User: How can a nanobody cover a greasy, leucine-rich patch while also satisfying the acids and histidines around its rim? That is the problem at this site on the bacterial ribonuclease VapC.

Target: MTLVDAGPLVALNYARDVHHEVAVATLDTLALPLLTTWPVLAEAMHLVGRVDGWASQRRLWRLVEEGHLETAAPSPAAVERMPKLMGKYADRPMDLGDASLVALAEERDERRIFTFDADFLVYRLGGRRAFEVVPD

Starting nanobody: ELQLVESGGGLVQAGGSLTVSCAASGFEISKYTVGWSRQAPGKERELVAYILFNGRTYYEDTVKGRFTISRDNAKNTLYLQMNSLKPEDTAMYYCARLFPFAPDTNYWGQGTQVTVSG

Co-folded model of the target and the binder:
């Protein structure tokens, strides 16, 4: 299963986004559902809301309702893990959305992520394994 | 190349039945949301029925119980069985690959005309 951060969700949602065409092409190569976290969804909802208000947010909700986008609430273990990750990567920095995705990836043994954020090339899973970042 | 080719439209009497079909190429219909929309003269295009990638089906309220959407993954073909047809079902019927993440990239076929008389 492929994880997704807010960047591609925003880029897909808005046809005039600079990454829109790359995001569409990348998504066409991926199996559904995509997997994300509630912190990432909250960020994506905020960002698309600034572009086209409720209409854009409604489109994101439809993805969740129809099962195209699976959302994960943080487990108790992930809640403990996220501040340790943010402390480890404080120099970048790592935001809560990124920490939530790394914790989820570790917990579910998922390595593939759909993102435009180069920081995912730096983050490590279990301290050793790299993400498989798409688009490459 | 992505292609959606509809067929099976025509003239039918009110209360009658008709099946339209859509041959897809350039993608596997089982991996996408696929469906049917229609556009009557002077009206906006509306979704009629669709099948999600996970096999769930949705129907617009006015066709529920009368229309049945189905797919044949081996033939890469989508069907709409229309029963108990009414004059208000008269429209151009379009096969669609729906892209819920980016609806501006939805792809439609050329359409097939369904005309319900009587």
């Amino acid at each position: 299963m492929t994880l997704v951060d807010a960047g591609p969700l925003v880029a897909l949602n808005y046809a005039r986004d600079v990454h829109h065409e790359v995001a569409v092409a990348t998504l066409d190569t991926l199996a559904l559902p995509l997997l994300t976290t509630w912190p990432v969804l909250a960020e994506a909802m905020h960002l698309v809301g600034r572009v086209d208000g409720w209409a854009s947010q409604r489109r994101l909700w439809r993805l969740v309702e129809e099962g195209h986008l699976e959302t994960a609430a943080p487990s108790p273990a992930a809640v403990e893990r996220m501040p340790k990750l943010m402390g480890k990567y404080a120099d970048r920095p790592m935001d809560l959305g990124d920490a939530s995705l790394v914790a989820l990836a570790e917990e579910r043994d998922e390595r593939r992520i759909f993102t435009f954020d180069a920081d995912f090339l730096v983050y490590r899973l279990g301290g050793r394994r790299a993400f498989e970042v798409v688009p490459d | 190349e992505l292609q959606l080719v509809e067929s099976g439209g025509g003239l039918v009497q009110a209360g009658g039945s008709l099946t339209v079909s859509c041959a897809a190429s350039g993608f596997e219909i089982s991996k996408y949301t696929v469906g049917w929309s229609r556009q009557a003269p002077g009206k906006e295009r509306e979704l009629v029925a669709y099948i999600l990638f996970n096999g769930r089906t949705y129907y617009e309220d006015t066709v529920k119980g009368r229309f049945t959407i189905s797919r044949d993954n081996a033939k890469n073909t989508l069907y709409l069985q229309m029963n108990s047809l009414k004059p208000e079902d008269t429209a151009m019927y379009y096969c669609a690959r729906l892209f819920p993440f980016a609806p501006d990239t939805n792809y439609w076929g050329q359409g097939t005309q369904v005309t319900v008389s009587g």

Model: It has to bury nonpolar surface without stranding polar groups away from water. All structures and outcomes here are predictions, not measurements, and real binding may differ. Numbering runs sequentially along each chain, and residues are the binder's unless marked as the target's. Each mutant is built on and compared with the baseline, the best design so far.

User: What do R56G, F99Y and P103L do together?

Model: F99 in CDR3 rests on target L27, while R56 grazes target E65 and E66, and P103 grazes target R59. The mutant scores far below the baseline. It cannot be placed reliably, and no single mutation can be blamed.

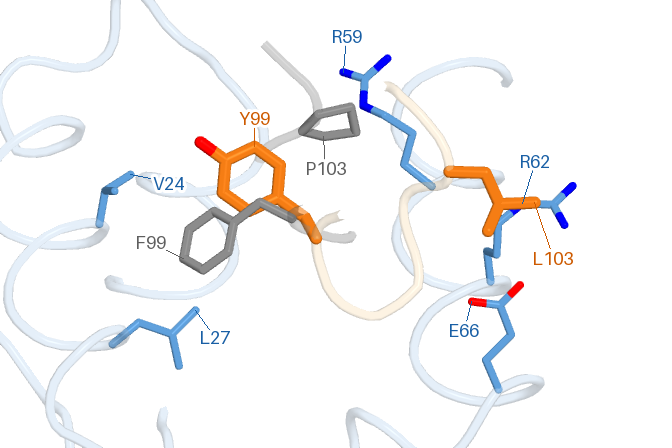
F99Y and P103L overlaid on the baseline pose near target L27 and R59, with old side chains gray, new ones orange and target residues blue. Here and below, any dashes link polar atoms that lie close in one sampled model; the text follows the consensus of the predictions, so the two can differ.

User: And F101L with P103A?

Model: Besides trimming P103, this replaces a CDR3 ring seated among target L12, L27, L32, L34, L63 and H68. Predicted affinity falls sharply, and no convincing arrangement emerges. Leucine may underfill that pocket, though losing proline's rigidity could also matter.

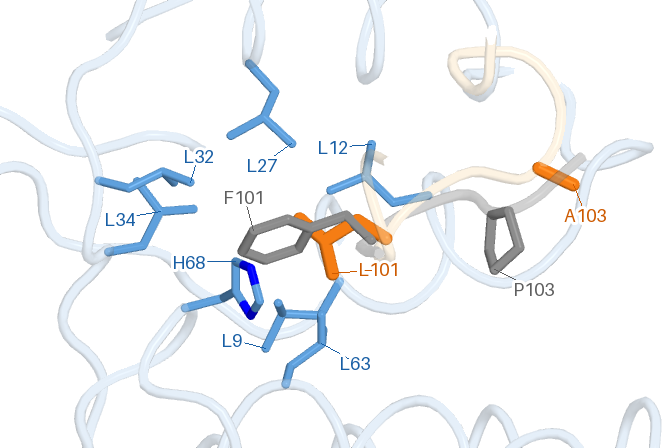
F101L and P103A overlaid on the baseline pose, with target L12, L27, L63 and H68.

User: What about I29F and L98I?

Model: Neither original residue, in CDR1 and CDR3 respectively, consistently touches the target. Predicted affinity is essentially unchanged, so the baseline stays. Contacts shift elsewhere, but neither replacement engages the target, which probably explains the tolerance.

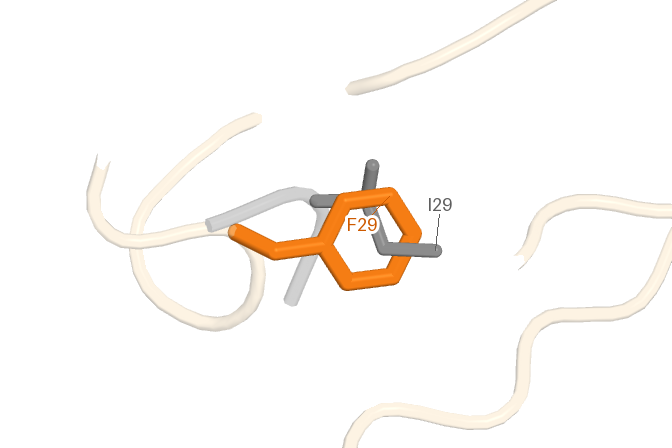
I29F, with no target residue close enough to draw.

User: What happens with F99N?

Model: This exchanges the ring lying against target L27 for a small amide. Predicted affinity is much higher, and the mutant becomes the baseline. N99 only brushes target V24 and L27, while A102 gains contact with target L12. Removing bulk may let CDR3 settle more comfortably.

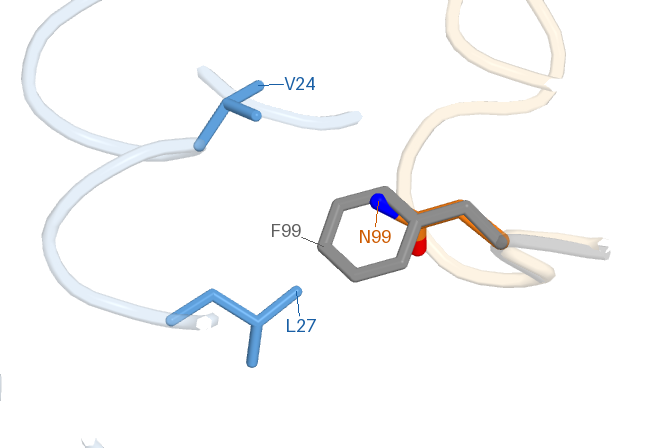
F99N beside target V24 and L27.

User: How does L52Y fare?

Model: L52 in CDR2 leans against target E66. The mutant is predicted to bind far more weakly. Its placement is uncertain, but tyrosine may be too large for this spot.

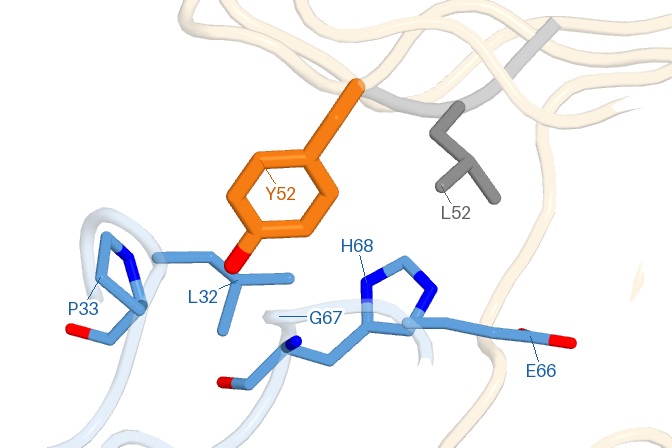
L52Y near target E66, G67 and H68.

User: And Y50W?

Model: Y50 in CDR2 hydrogen-bonds to target E66. The mutation is expected to reduce affinity. Tryptophan still bonds to that glutamate and lies against it, but hydrogen bonds from Y32 to target D28 and T33 to target H68 disappear, as does F53's contact with target P33. The larger ring may displace neighboring loops.

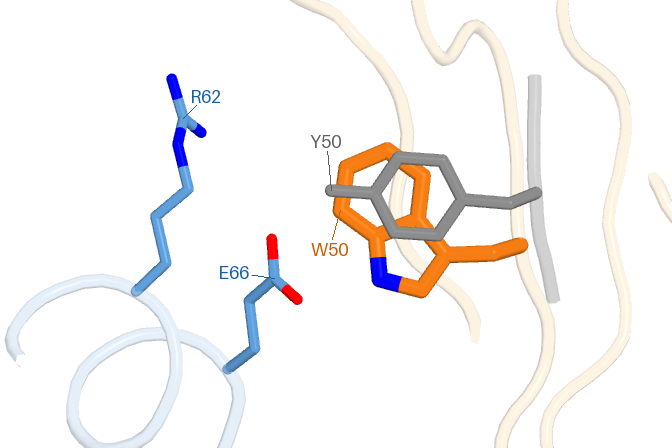
Y50W with target R62 and E66.

User: What does F53I do?

Model: F53 in CDR2 covers target loop residues L32, P33, G67 and H68. Predicted affinity falls steeply. Isoleucine holds no lasting contact, and the Y32 and T33 hydrogen bonds vanish. A broad, flat ring apparently bridges these loops better than a short, branched chain.

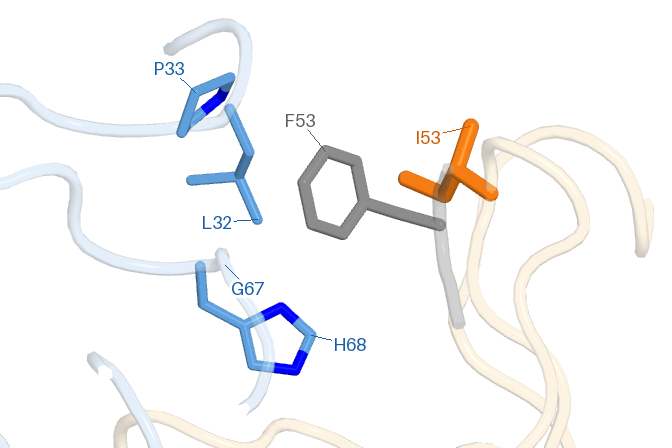
F53I with target L32, P33, G67 and H68.

User: What about R56Y with D104E?

Model: R56 skims target E65 and E66, while D104 in CDR3 touches target A15 and hydrogen-bonds to target H20. This pair scores far below the baseline. With no dependable model of the complex, contacts cannot explain why.

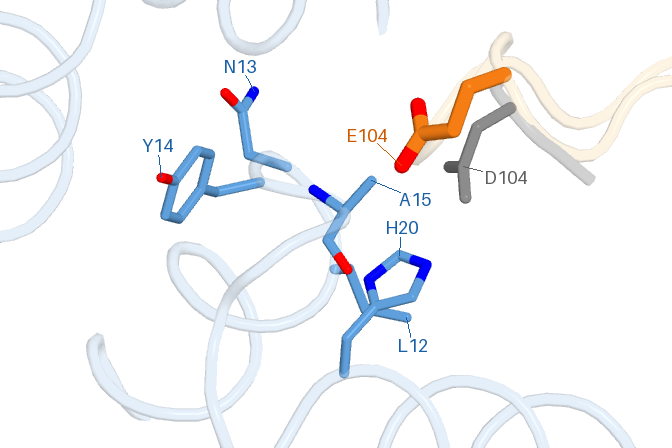
D104E overlaid on the baseline pose near target A15 and H20.

User: And Y32L with L52T?

Model: Y32 in CDR1 hydrogen-bonds to target D28, and L52 contacts target E66. Predicted affinity rises, and both mutations carry forward. Binder L32 makes no regular contact, but R97 forms a salt bridge with target D28. T52 sits against target H68, which loses its bond to T33. The smaller threonine may fit better, though this pair alone cannot show that.

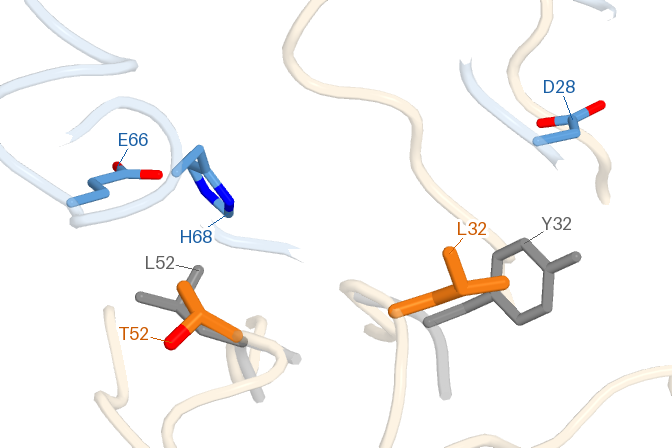
L52T and Y32L with target D28, E66 and H68.

User: How do F53Y, Y58H and P103R combine?

Model: F53 spans the target loops, Y58 lies against target E66, and P103 now rests on target R59. Predicted affinity is much lower. No reliable pose emerges. An arginine facing target R59 could be repelled, or the added hydroxyl could be costly to bury, but neither effect is isolated.

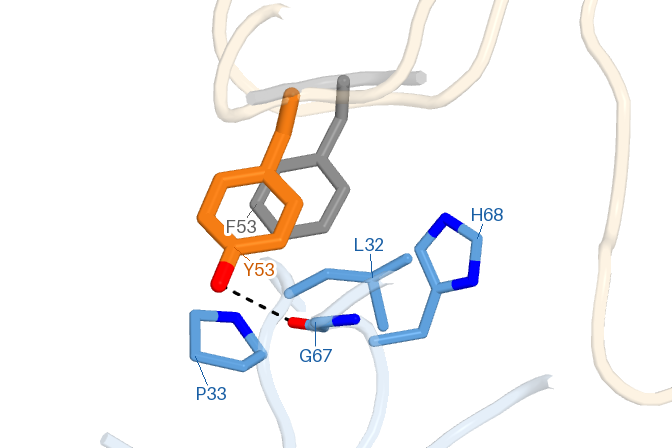
F53Y near target L32, P33, G67 and H68.

User: What does D104E do alone?

Model: It adds one methylene to the acid that meets target A15 and H20. The mutant is predicted to bind more weakly. Both contacts survive, so they do not explain the loss; the longer chain may cost more to hold still.

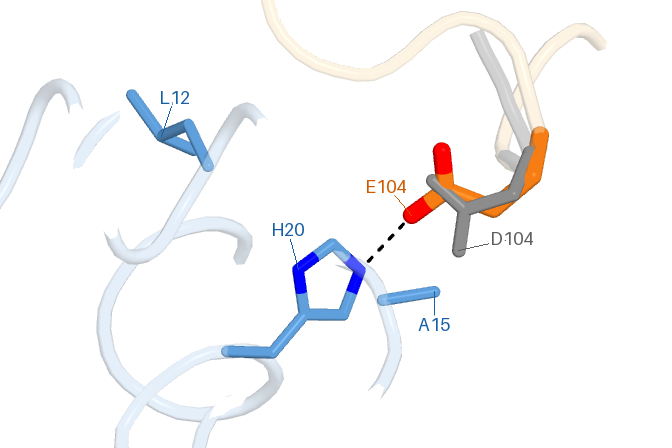
D104E with target L12, A15 and H20.

User: And F101V?

Model: F101 occupies the leucine-lined pocket, now also reaching target L9. Valine is expected to reduce affinity greatly. The binder has no well-defined placement, which, consistent with the mutant containing F101L, suggests that smaller aliphatic groups leave too much of the pocket empty.

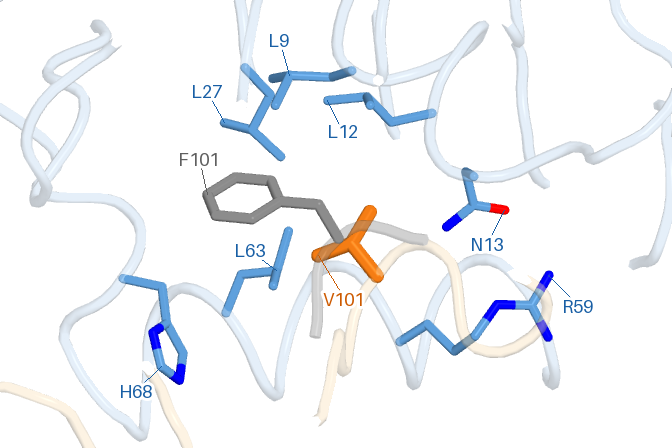
F101V overlaid on the baseline pose among target L9, L12, L27, L63 and H68.

User: What about F53M with R56D?

Model: F53 covers the target loops, and R56 now hydrogen-bonds to the backbone of target E65. Predicted affinity falls a long way. Methionine reaches only target A31 and L32, D56 disengages, and N54 loses its bond to the backbone of target E66. Reduced coverage and an acid near two glutamates may both contribute.

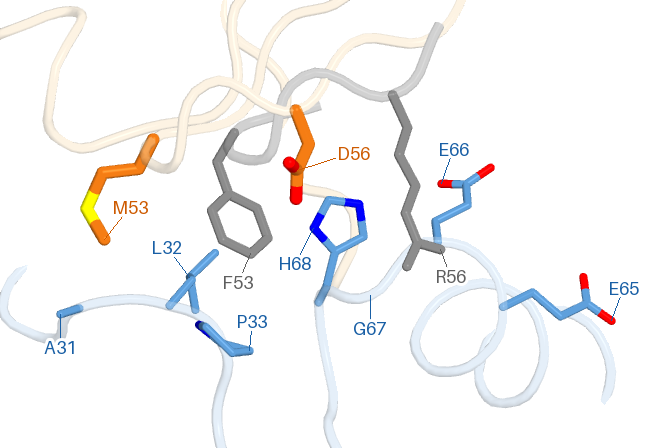
F53M and R56D with target A31, L32, E65 and E66.

User: How does T52L fare alongside D104E?

Model: T52 touches target H68, and D104 meets target A15 and H20. The mutant scores far below the baseline. L52 contacts target E66 and H68, and E104 keeps its partners, but N54 loses target E66 and A102 loses target L12. The drop exceeds that of D104E alone, suggesting that threonine suits position 52 better than leucine.

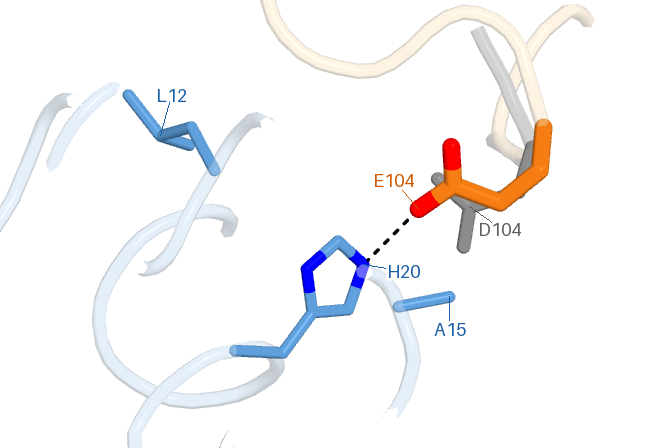
D104E near target L12, A15 and H20.

User: And T33K with Y58R?

Model: T33 brushes target H68, while Y58 rests on target E66. Predicted affinity holds about level, and neither mutation is kept. K33 forms a salt bridge with target E66 while R58 loses contact, so a gain and a loss may cancel.

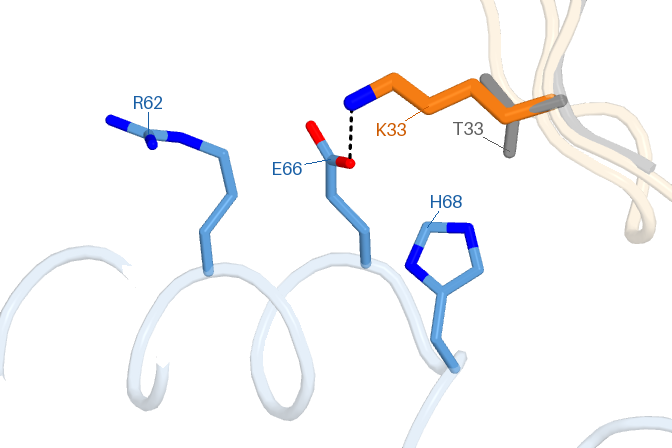
T33K with target R62, E66 and H68.

User: What does F53I do on the current baseline?

Model: F53 still covers target L32, P33, G67 and H68. Predicted affinity is again much lower. This time isoleucine keeps those contacts except target G67, while T52 loses target H68. Touching similar residues apparently cannot replace the ring's close fit.

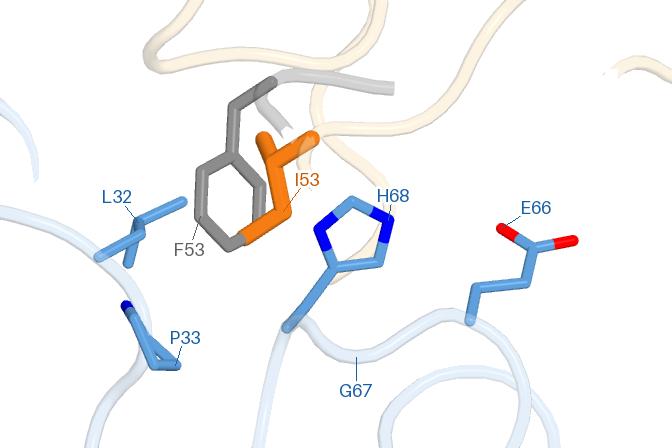
F53I beside target L32, P33, G67 and H68.

User: What about K31T, L32Y and T33D?

Model: In CDR1, K31 grazes target L32, binder L32 has no regular partner, and T33 brushes target H68. The mutant is predicted to bind more tightly and becomes the baseline. T31 stays clear, while the restored Y32 hydrogen-bonds to target D28 in place of R97's salt bridge. D33 lies against and hydrogen-bonds to target H68, and P100 gains target L63. These gains may outweigh repulsion between D33 and nearby target E66, but no mutation earns the credit alone.

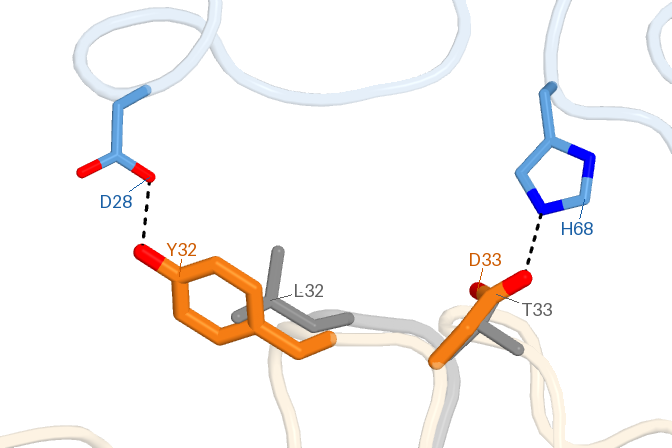
T33D and L32Y with target D28 and H68.

User: And Y50T with P103A?

Model: Y50 lies against and hydrogen-bonds to target E66, and P103 rests on target R59. Predicted affinity falls. Neither replacement engages the target, and T52 loses target H68. The smaller side chains probably fall short of their partners, though their effects are not separated.

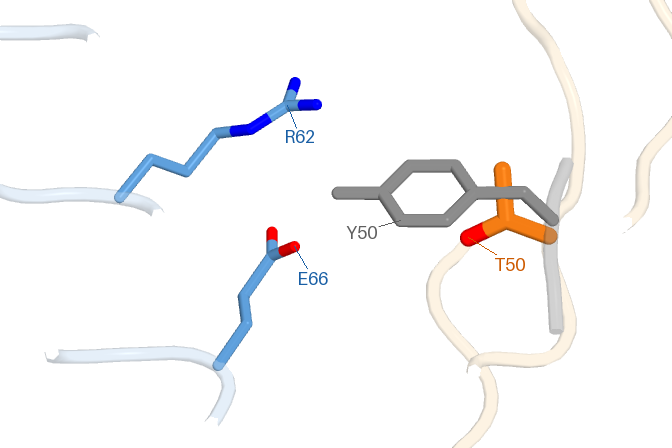
Y50T near target R62 and E66.

User: Which design ranks highest overall, and what does this target want?

Model: The design carrying K31T, T33D, L52T and F99N scores far above the start, with a confidently predicted interface.

Its sequence: ELQLVESGGGLVQAGGSLTVSCAASGFEISTYDVGWSRQAPGKERELVAYITFNGRTYYEDTVKGRFTISRDNAKNTLYLQMNSLKPEDTAMYYCARLNPFAPDTNYWGQGTQVTVSG

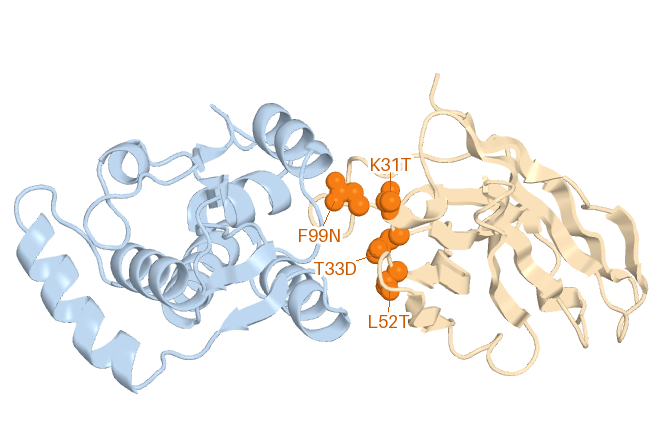
The whole final complex, with the target pale blue, the binder pale orange and side chains that differ from the start as orange spheres.

The predictions favor two phenylalanine anchors: F101 in the target's leucine-lined pocket, and F53 across target L32, P33, G67 and H68. Every mutant with an aliphatic replacement at either position scores far below its baseline.

Around these anchors, they favor polar groups of suitable reach: Y32 for target D28, D33 for target H68, Y50 for target E66, and the short acid D104 for target H20. N54 and R56 bond to the target backbone around E66, while P100 and P103 add close nonpolar contact.

Positions 52 and 99 do best with compact polar residues, threonine and asparagine respectively. The predictions argue against aromatic bulk at either, tryptophan at 50 and glutamate at 104, since a larger side chain can keep its contacts and still lower predicted affinity.